# Minibinder substitutions against a Nudix hydrolase domain-containing protein

The target was a Nudix hydrolase domain-containing protein.

Target sequence: MTRGNVWLAVAGLVENDRGEWLVVKKKYGGLKGTWSLPAGFVNMGETIDQAVQREVLEETGIKAEVLYIMGVRTGVIKNQISDNMIIFSMRPVEENHRIQVQEDELEEVAWMEPSELALRNDISKMLPKIVDNKREFGLMRQPTMDPGKQFQYTHYQLFL

Starting binder: GAEERELELVKRYLKAGQYKAARDSLDDFFENNDVTASFIIKAHEAFLEYAPGKVNAIFDLVQ

Predicted complex (target, then binder):
């Protein structure tokens, strides 16, 4: 199996009824010891919204639903790897506040106020930009439809 | 070279189910070396092949 030079990832901004954001502290990698959004690569056979719901659940134990696409981070690593991330606004499906940390990958998971996050020196560079620019709207999930049987989609989802 | 030797070591750890050792080795290598894009891609693909559920543990989705 290969992912090649064009990567697709997702991140989830889960906001609870108190306006707190679900954040994770990594054990490994370039973000180790820093707080960031739950995130992961899109797997074969799933859509990006399926992927972000899966990643949030796996990393934090929180069942969350997608509200809208709030942004895209796109970059190029070493002039060769196209590194793309779709960022979703999400909410908990239930007011279940029981975090279950995926301890293989994460040191900690927490709910934090955006204003508190903005003051920290151990957060990802993207988080302050989101605090400053977050909107209550984005690209909305459309009703499911089949664009034509000849295309053989097993899943098809528009965000507009 | 050093990248080829590191990839061989990481693959050996992954094949043996020693995922923490593989992650620790790669993490140290990234911190101490200016790696090529080829190395990044091949390391990523090694995790996809031998430990697909562990890919996110090493390859930061830079934020």
């Amino acid at each position: 199996m290969t992912r090649g030079n064009v990567w697709l990832a997702v991140a989830g901004l889960v906001e609870n009824d108190r306006g707190e954001w679900l954040v994770v502290k990594k054990k490994y990698g370039g973000l180790k010891g820093t707080w960031s959004l739950p995130a992961g690569f899109v797997n074969m056979g799933e859509t990006i919204d399926q992927a972000v719901q899966r990643e949030v659940l796996e990393e934090t134990g929180i069942k969350a639903e997608v509200l809208y696409i709030m942004g895209v981070r796109t970059g190029v690593i070493k002039n060769q790897i196209s590194d793309n991330m779709i960022i979703f606004s999400m909410r908990p499906v239930e007011e279940n506040h029981r975090i279950q940390v995926q301890e293989d990958e994460l040191e900690e998971v927490a709910w934090m106020e955006p204003s508190e996050l903005a003051l920290r020196n151990d957060i990802s560079k993207m988080l302050p930009k989101i605090v400053d620019n977050k909107r209550e709207f984005g690209l909305m999930r459309q009703p499911t439809m089949d664009p034509g049987k000849q295309f053989q989609y097993t899943h098809y989802q528009l965000f507009l | 070279g050093a990248e080829e030797r590191e990839l061989e070591l990481v693959k050996r750890y992954l094949k043996a189910g020693q995922y923490k050792a593989a992650r620790d080795s790669l993490d140290d290598f990234f911190e101490n070396n200016d790696v090529t894009a080829s190395f990044i891609i091949k390391a990523h693909e090694a995790f996809l092949e031998y430990a697909p559920g562990k890919v996110n543990a090493i390859f930061d989705l830079v934020q």

All structures and binding outcomes here were computed, not measured in experiments.

## Step 1: R23→K + D60→K

R23→K in helix 2 and D60→K in helix 4 left predicted binding about the same. The shorter K23 still lay against target Y28 but lacked arginine's hydrogen bond to the target's D104 backbone. Position 60 went from grazing target G30 and L31 to grazing W7 and D83, perhaps too loosely engaged for the charge reversal to matter. The starting design remained the running best.

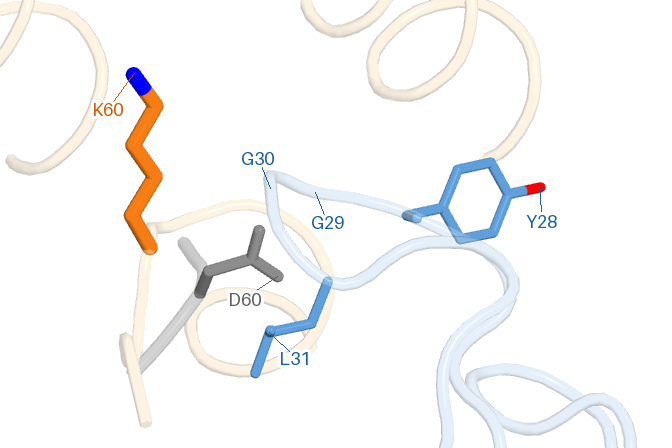
Binder D60→K is shown near target Y28, G30 and L31, with the old side chain gray, the new one orange and target residues blue. These views use one predicted model apiece and draw its polar contacts as dashes; the text follows the consensus of the predictions, so the two can differ.

## Step 2: E45→I

E45→I, in helix 3, was predicted to impair binding and was dropped. The glutamate had touched target T2 and formed a hydrogen bond with it, which isoleucine's side chain cannot do. That loss may explain the result, but the variant could not be placed reliably on the target.

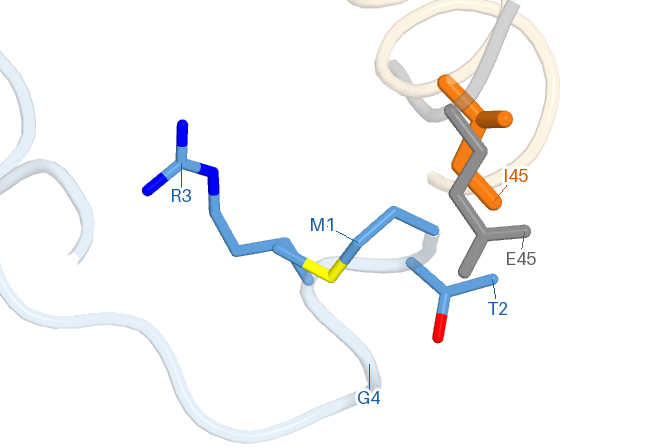
Binder E45→I is shown beside target T2 and R3.

## Step 3: I40→S + N56→A

With I40→S in helix 3 and N56→A in helix 4, the design was predicted to bind far more weakly. Binder I40 had rested against target W7 and I81, while N56 only brushed target E105. A small, polar serine would plausibly cover that hydrophobic patch poorly, though no dependable model of the complex emerged and either substitution could have contributed. Neither was kept.

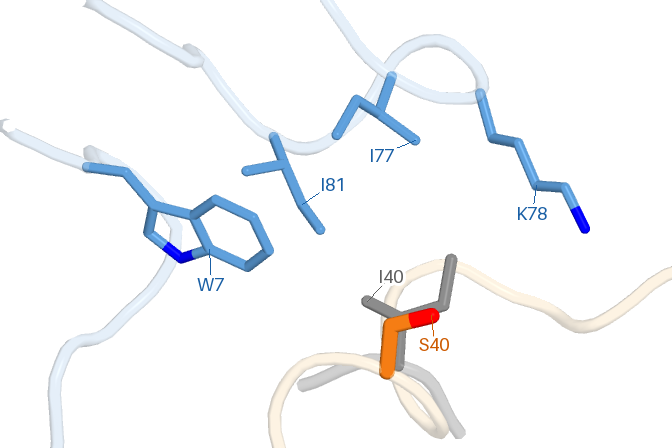
Binder I40→S is shown among target W7, I77, K78 and I81.

## Step 4: A57→V + D60→N

The helix 4 pair A57→V + D60→N made little difference to predicted binding. Position 57 moved from target E105 to Y28, and position 60 exchanged glancing contacts with target G30 and L31 for packing against K26. Binder D24, however, lost its hydrogen bond to target Y28, and binder Q63 left target S36. Gains and losses may have cancelled, and the running best stood.

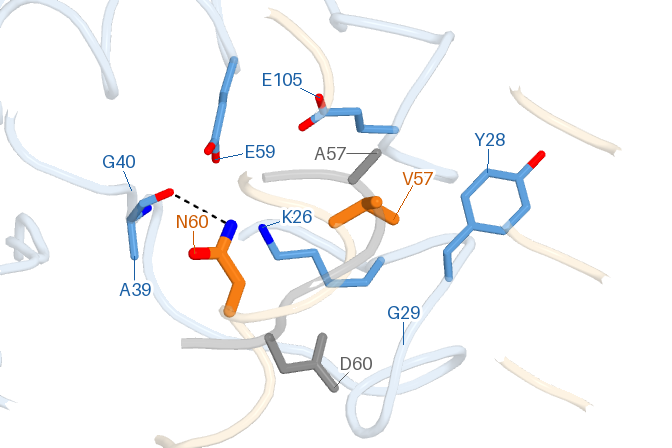
Binder A57→V + D60→N is shown with target K26, Y28 and E105.

## Step 5: K20→Y + V62→Y

K20→Y in helix 2, together with V62→Y in helix 4, was about level by the score and was not adopted. Where K20 had skimmed target Y28, Y20 packed against target D104 and hydrogen-bonded to it. Y62 reached target I77 but gave up a backbone hydrogen bond to target R73. Binder F59 also met target F41, while binder A57 and Q63 shed contacts, suggesting an even trade.

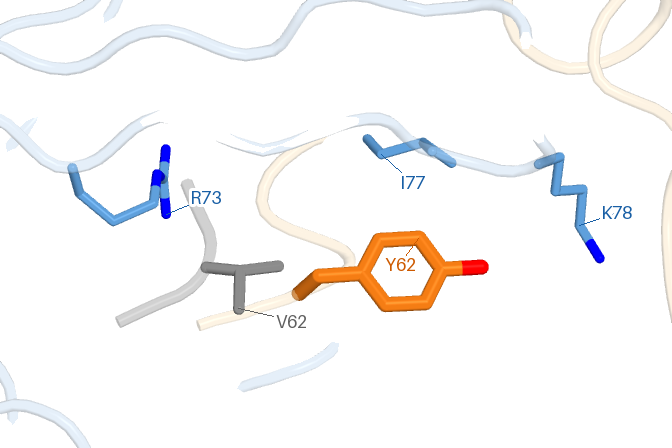
Binder V62→Y is shown near target R73, I77 and K78.

## Step 6: A43→L

A43→L, in helix 3, was predicted to improve binding and became the running best. Neither side chain made lasting contact with the target, yet the binder shifted. In helix 4, I58 gained target W7, and F59 gained target A9 and A39. The hydrogen bonds from binder D24 to target Y28 and from binder V62 to target R73 disappeared, as did the contact of binder A57 with target E105. The larger leucine may have acted indirectly, adjusting the binder's own packing so that helix 4 met more hydrophobic surface.

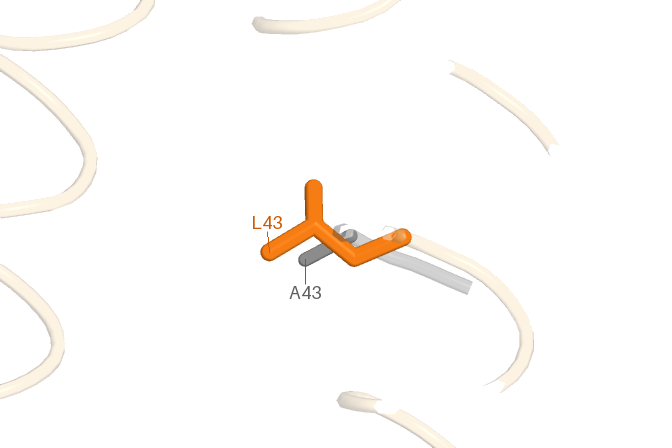
Binder A43→L is shown with no target residue close enough to draw.

## Step 7: V35→Q + N56→V

Combining the loop substitution V35→Q with N56→V was predicted to impair binding severely, and both were discarded. In the running best, N56 now lay on target G40 and hydrogen-bonded to target E55 and the F41 backbone. Valine, lacking an amide, held none of these contacts. Q35 kept the backbone hydrogen bond to target K78, but neighboring D34 lost its salt bridge to that lysine, so both sites may have suffered.

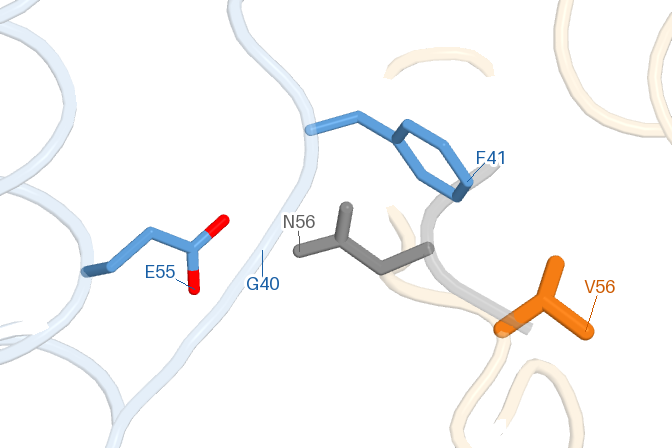
Binder N56→V is shown beside target G40, F41 and E55.

## Step 8: N56→L

The design carrying N56→L alone was predicted to bind far worse and was set aside. Leucine touched target E105 instead of G40, F41 and E55. The binder moved, separating its I58 from target W7, its F59 from target A9 and its E31 from target K32, although its R23 gained packing against target D104. Asparagine's hydrogen bonds probably anchored helix 4 in a way that a nonpolar side chain could not.

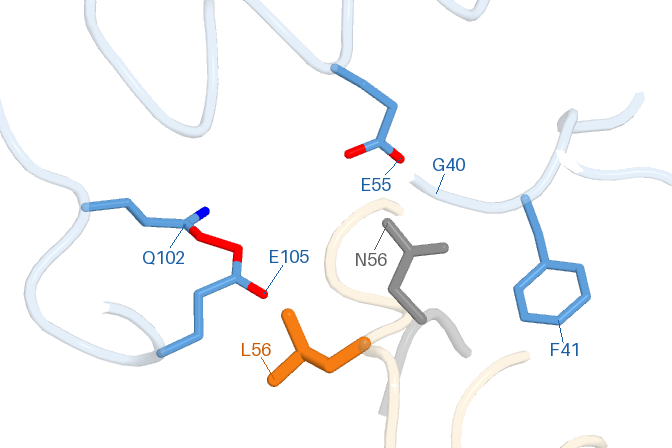
Binder N56→L is shown with target G40, F41, E55 and E105.

## Step 9: D60→L

Predicted binding was essentially unchanged by D60→L, so the running best stayed. Aspartate had formed a salt bridge with target K26 and hydrogen bonds with target Y28 and G30, but sat near the negative charge of target E105. Leucine simply packed against K26, Y28 and E105, while binder E31 and Q63 lost polar links to target K32 and R73, respectively. New packing and relief of charge repulsion may have offset the losses.

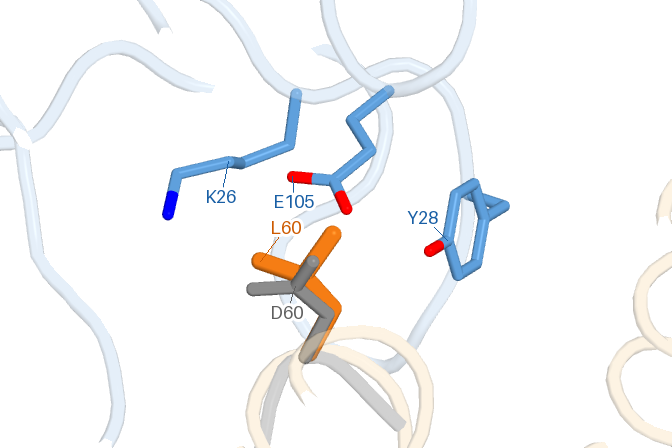
Binder D60→L is shown among target K26, Y28 and E105.

## Step 10: D34→R + F59→V

D34→R in the loop and F59→V in helix 4 gave a design that was inferior by the score and was not retained. The charge reversal removed the salt bridge to target K78. Binder F59 had spread across target A9, A39, G40, F41 and M85, whereas the smaller valine reached only F41. Either loss could account for the decline, which a new salt bridge from binder K54 to target D104 did not prevent.

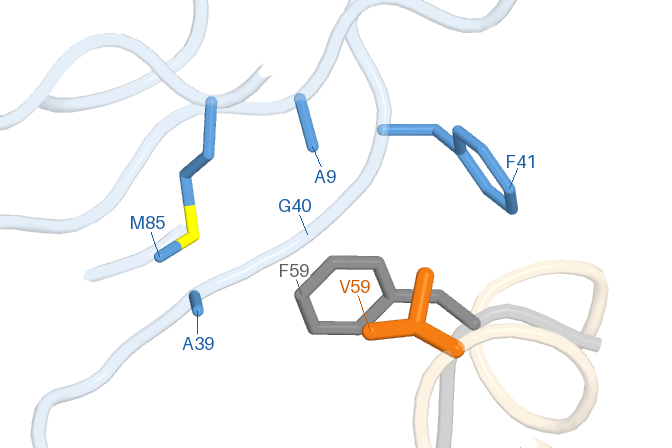
Binder F59→V is shown with target A9, A39, G40, F41 and M85.

## Step 11: H44→Y + L61→F

With H44→Y in helix 3 and L61→F in helix 4, the binder was predicted to bind more weakly. Histidine had contacted target R3, W7 and F41; tyrosine kept only F41 and added G4. Binder L61 had leaned on target Y28, but phenylalanine found no stable partner. The larger rings may have fitted poorly, although their effects could not be separated. Neither went forward.

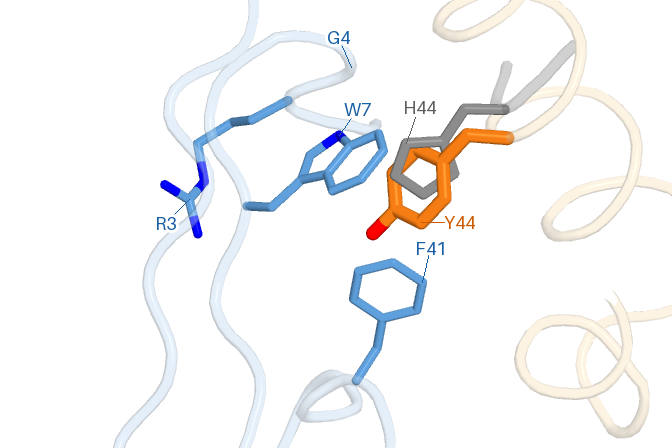
Binder H44→Y is shown near target R3, G4, W7 and F41.

## Step 12: H44→K + V62→T

H44→K + V62→T was superior by the score, and both substitutions joined the running best. K44 left target R3 but stayed against W7 and F41, aromatic rings that can suit lysine's long chain and positive charge. T62 touched target W7 as valine had. Binder D24 regained its hydrogen bond to target Y28, while binder D60 lost hold of that tyrosine and binder R23 lost its bond to target D104. These exchanges did not clearly explain the gain.

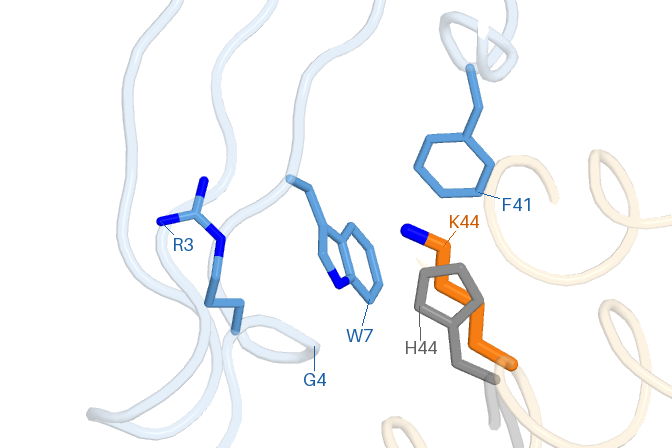
Binder H44→K is shown beside target R3, G4, W7 and F41.

## Step 13: K44→R + F59→H

After K44→R + F59→H, the design was predicted to bind about as well as the running best, which it did not replace. Arginine preserved lysine's charge and its contacts with target W7 and F41. H59 held target A39, G40 and F41 but not A9 or M85. Elsewhere, binder T62 gained target I77, and binder D24 lost its bond to target Y28. A flat ring at 59 seemed to cover this surface better than valine had.

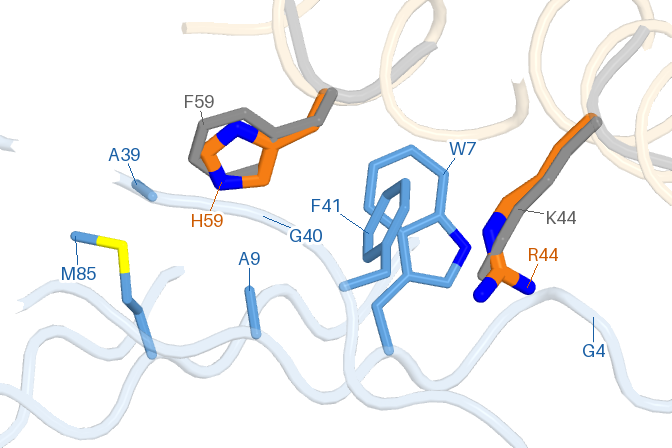
Binder K44→R + F59→H is shown with target W7, A9, A39, F41 and M85.

## Step 14: I41→T

I41→T, in helix 3, was predicted to impair binding and was rejected. Isoleucine had packed against target N5 and I81, whereas threonine only hydrogen-bonded to N5. Contact with target K78 also passed from binder I40 to A37. The new polar bond apparently did not repay the loss of hydrophobic packing.

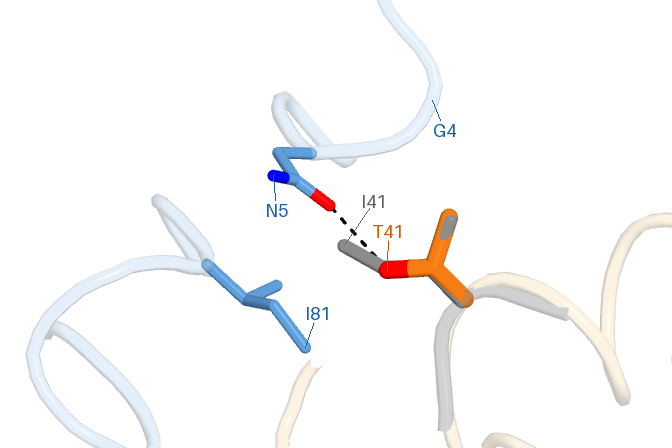
Binder I41→T is shown near target G4, N5 and I81.

## Step 15: I41→Y

The I41→Y variant was predicted to bind much more weakly, so isoleucine stayed. Tyrosine met target G4 instead of N5 and I81, and the binder changed position. Despite some new contacts, binder D24, E31 and I40 lost their links to target Y28, K32 and K78, respectively. Taken with threonine, this suggested that position 41 needed both nonpolar character and moderate size.

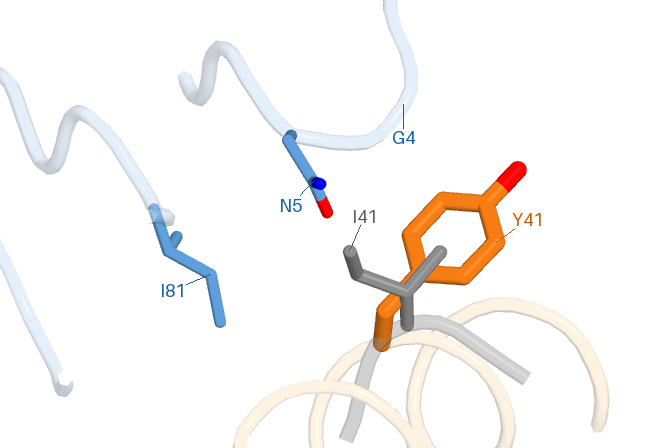
Binder I41→Y is shown beside target G4, N5 and I81.

## Step 16: A57→V + D60→N

With A57→V + D60→N, the design was predicted to bind more tightly and became the running best. V57 rested on target Y28, where alanine had lacked a steady contact. N60 exchanged aspartate's salt bridge for hydrogen bonds to target K26, Y28 and E105, keeping the backbone bond to target G30. A neutral amide can both donate and accept hydrogen bonds, which plausibly suited these mixed charges. Binder R23 regained its bond to target D104 but lost a salt bridge to E105, and binder D24 lost its bond to target Y28. The same pair had made little difference in step 4, so its benefit apparently depended on the substitutions adopted since.

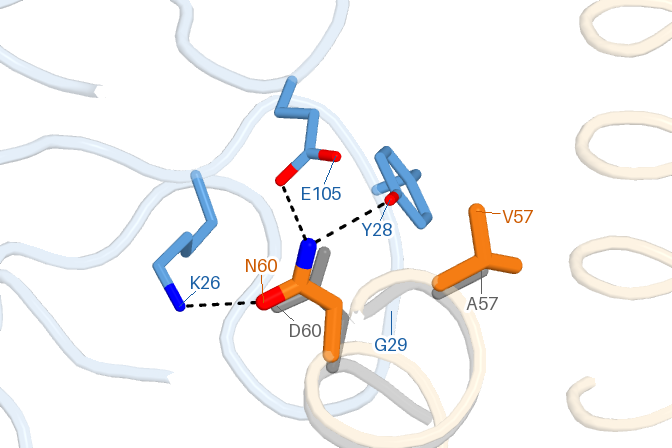
Binder A57→V + D60→N is shown among target K26, Y28, G29 and E105.

## A43→L + H44→K + A57→V + D60→N + V62→T

The best design overall carried these five substitutions. It was predicted to bind far better than the starting design, with a confidently modelled interface.

Final binder: GAEERELELVKRYLKAGQYKAARDSLDDFFENNDVTASFIIKLKEAFLEYAPGKVNVIFNLTQ

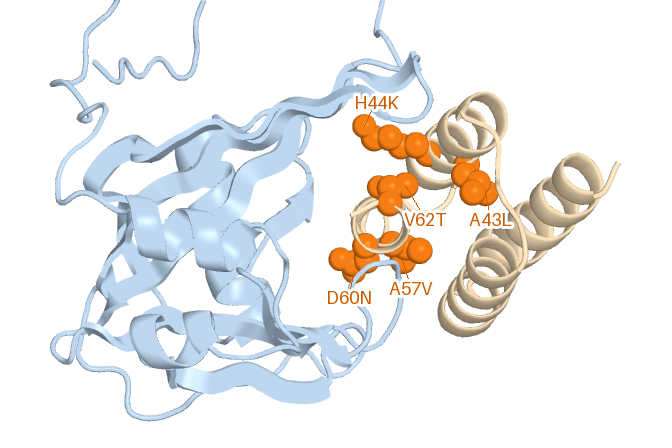
The whole final complex is shown with the target pale blue, the binder pale orange and the side chains that differ from the start as orange spheres.

## What this target wants from a binder

The predictions favored a hydrophobic center: a ring at binder 59 over target A9, A39, G40, F41 and M85, binder I58 against target W7 and F41, and isoleucines at binder 40 and 41 against target I81. Lysine or arginine at binder 44 suited target W7 and F41, and leucine at binder 43 helped without steady target contact.

Among polar contacts, the predictions most clearly favored binder N56, bonded to target E55 and the F41 backbone. Binder 60 was tolerant, although asparagine paired with V57 did best around target K26, Y28 and E105 once the other substitutions were present. Binder D34 and the V35 backbone held target K78.

The predictions argued against nonpolar replacements for binder N56, threonine or tyrosine at 41, and isoleucine at 45. I40→S, V35→Q, D34→R, F59→V, H44→Y and L61→F also warranted caution, but each appeared only in a pair, leaving its own cost uncertain.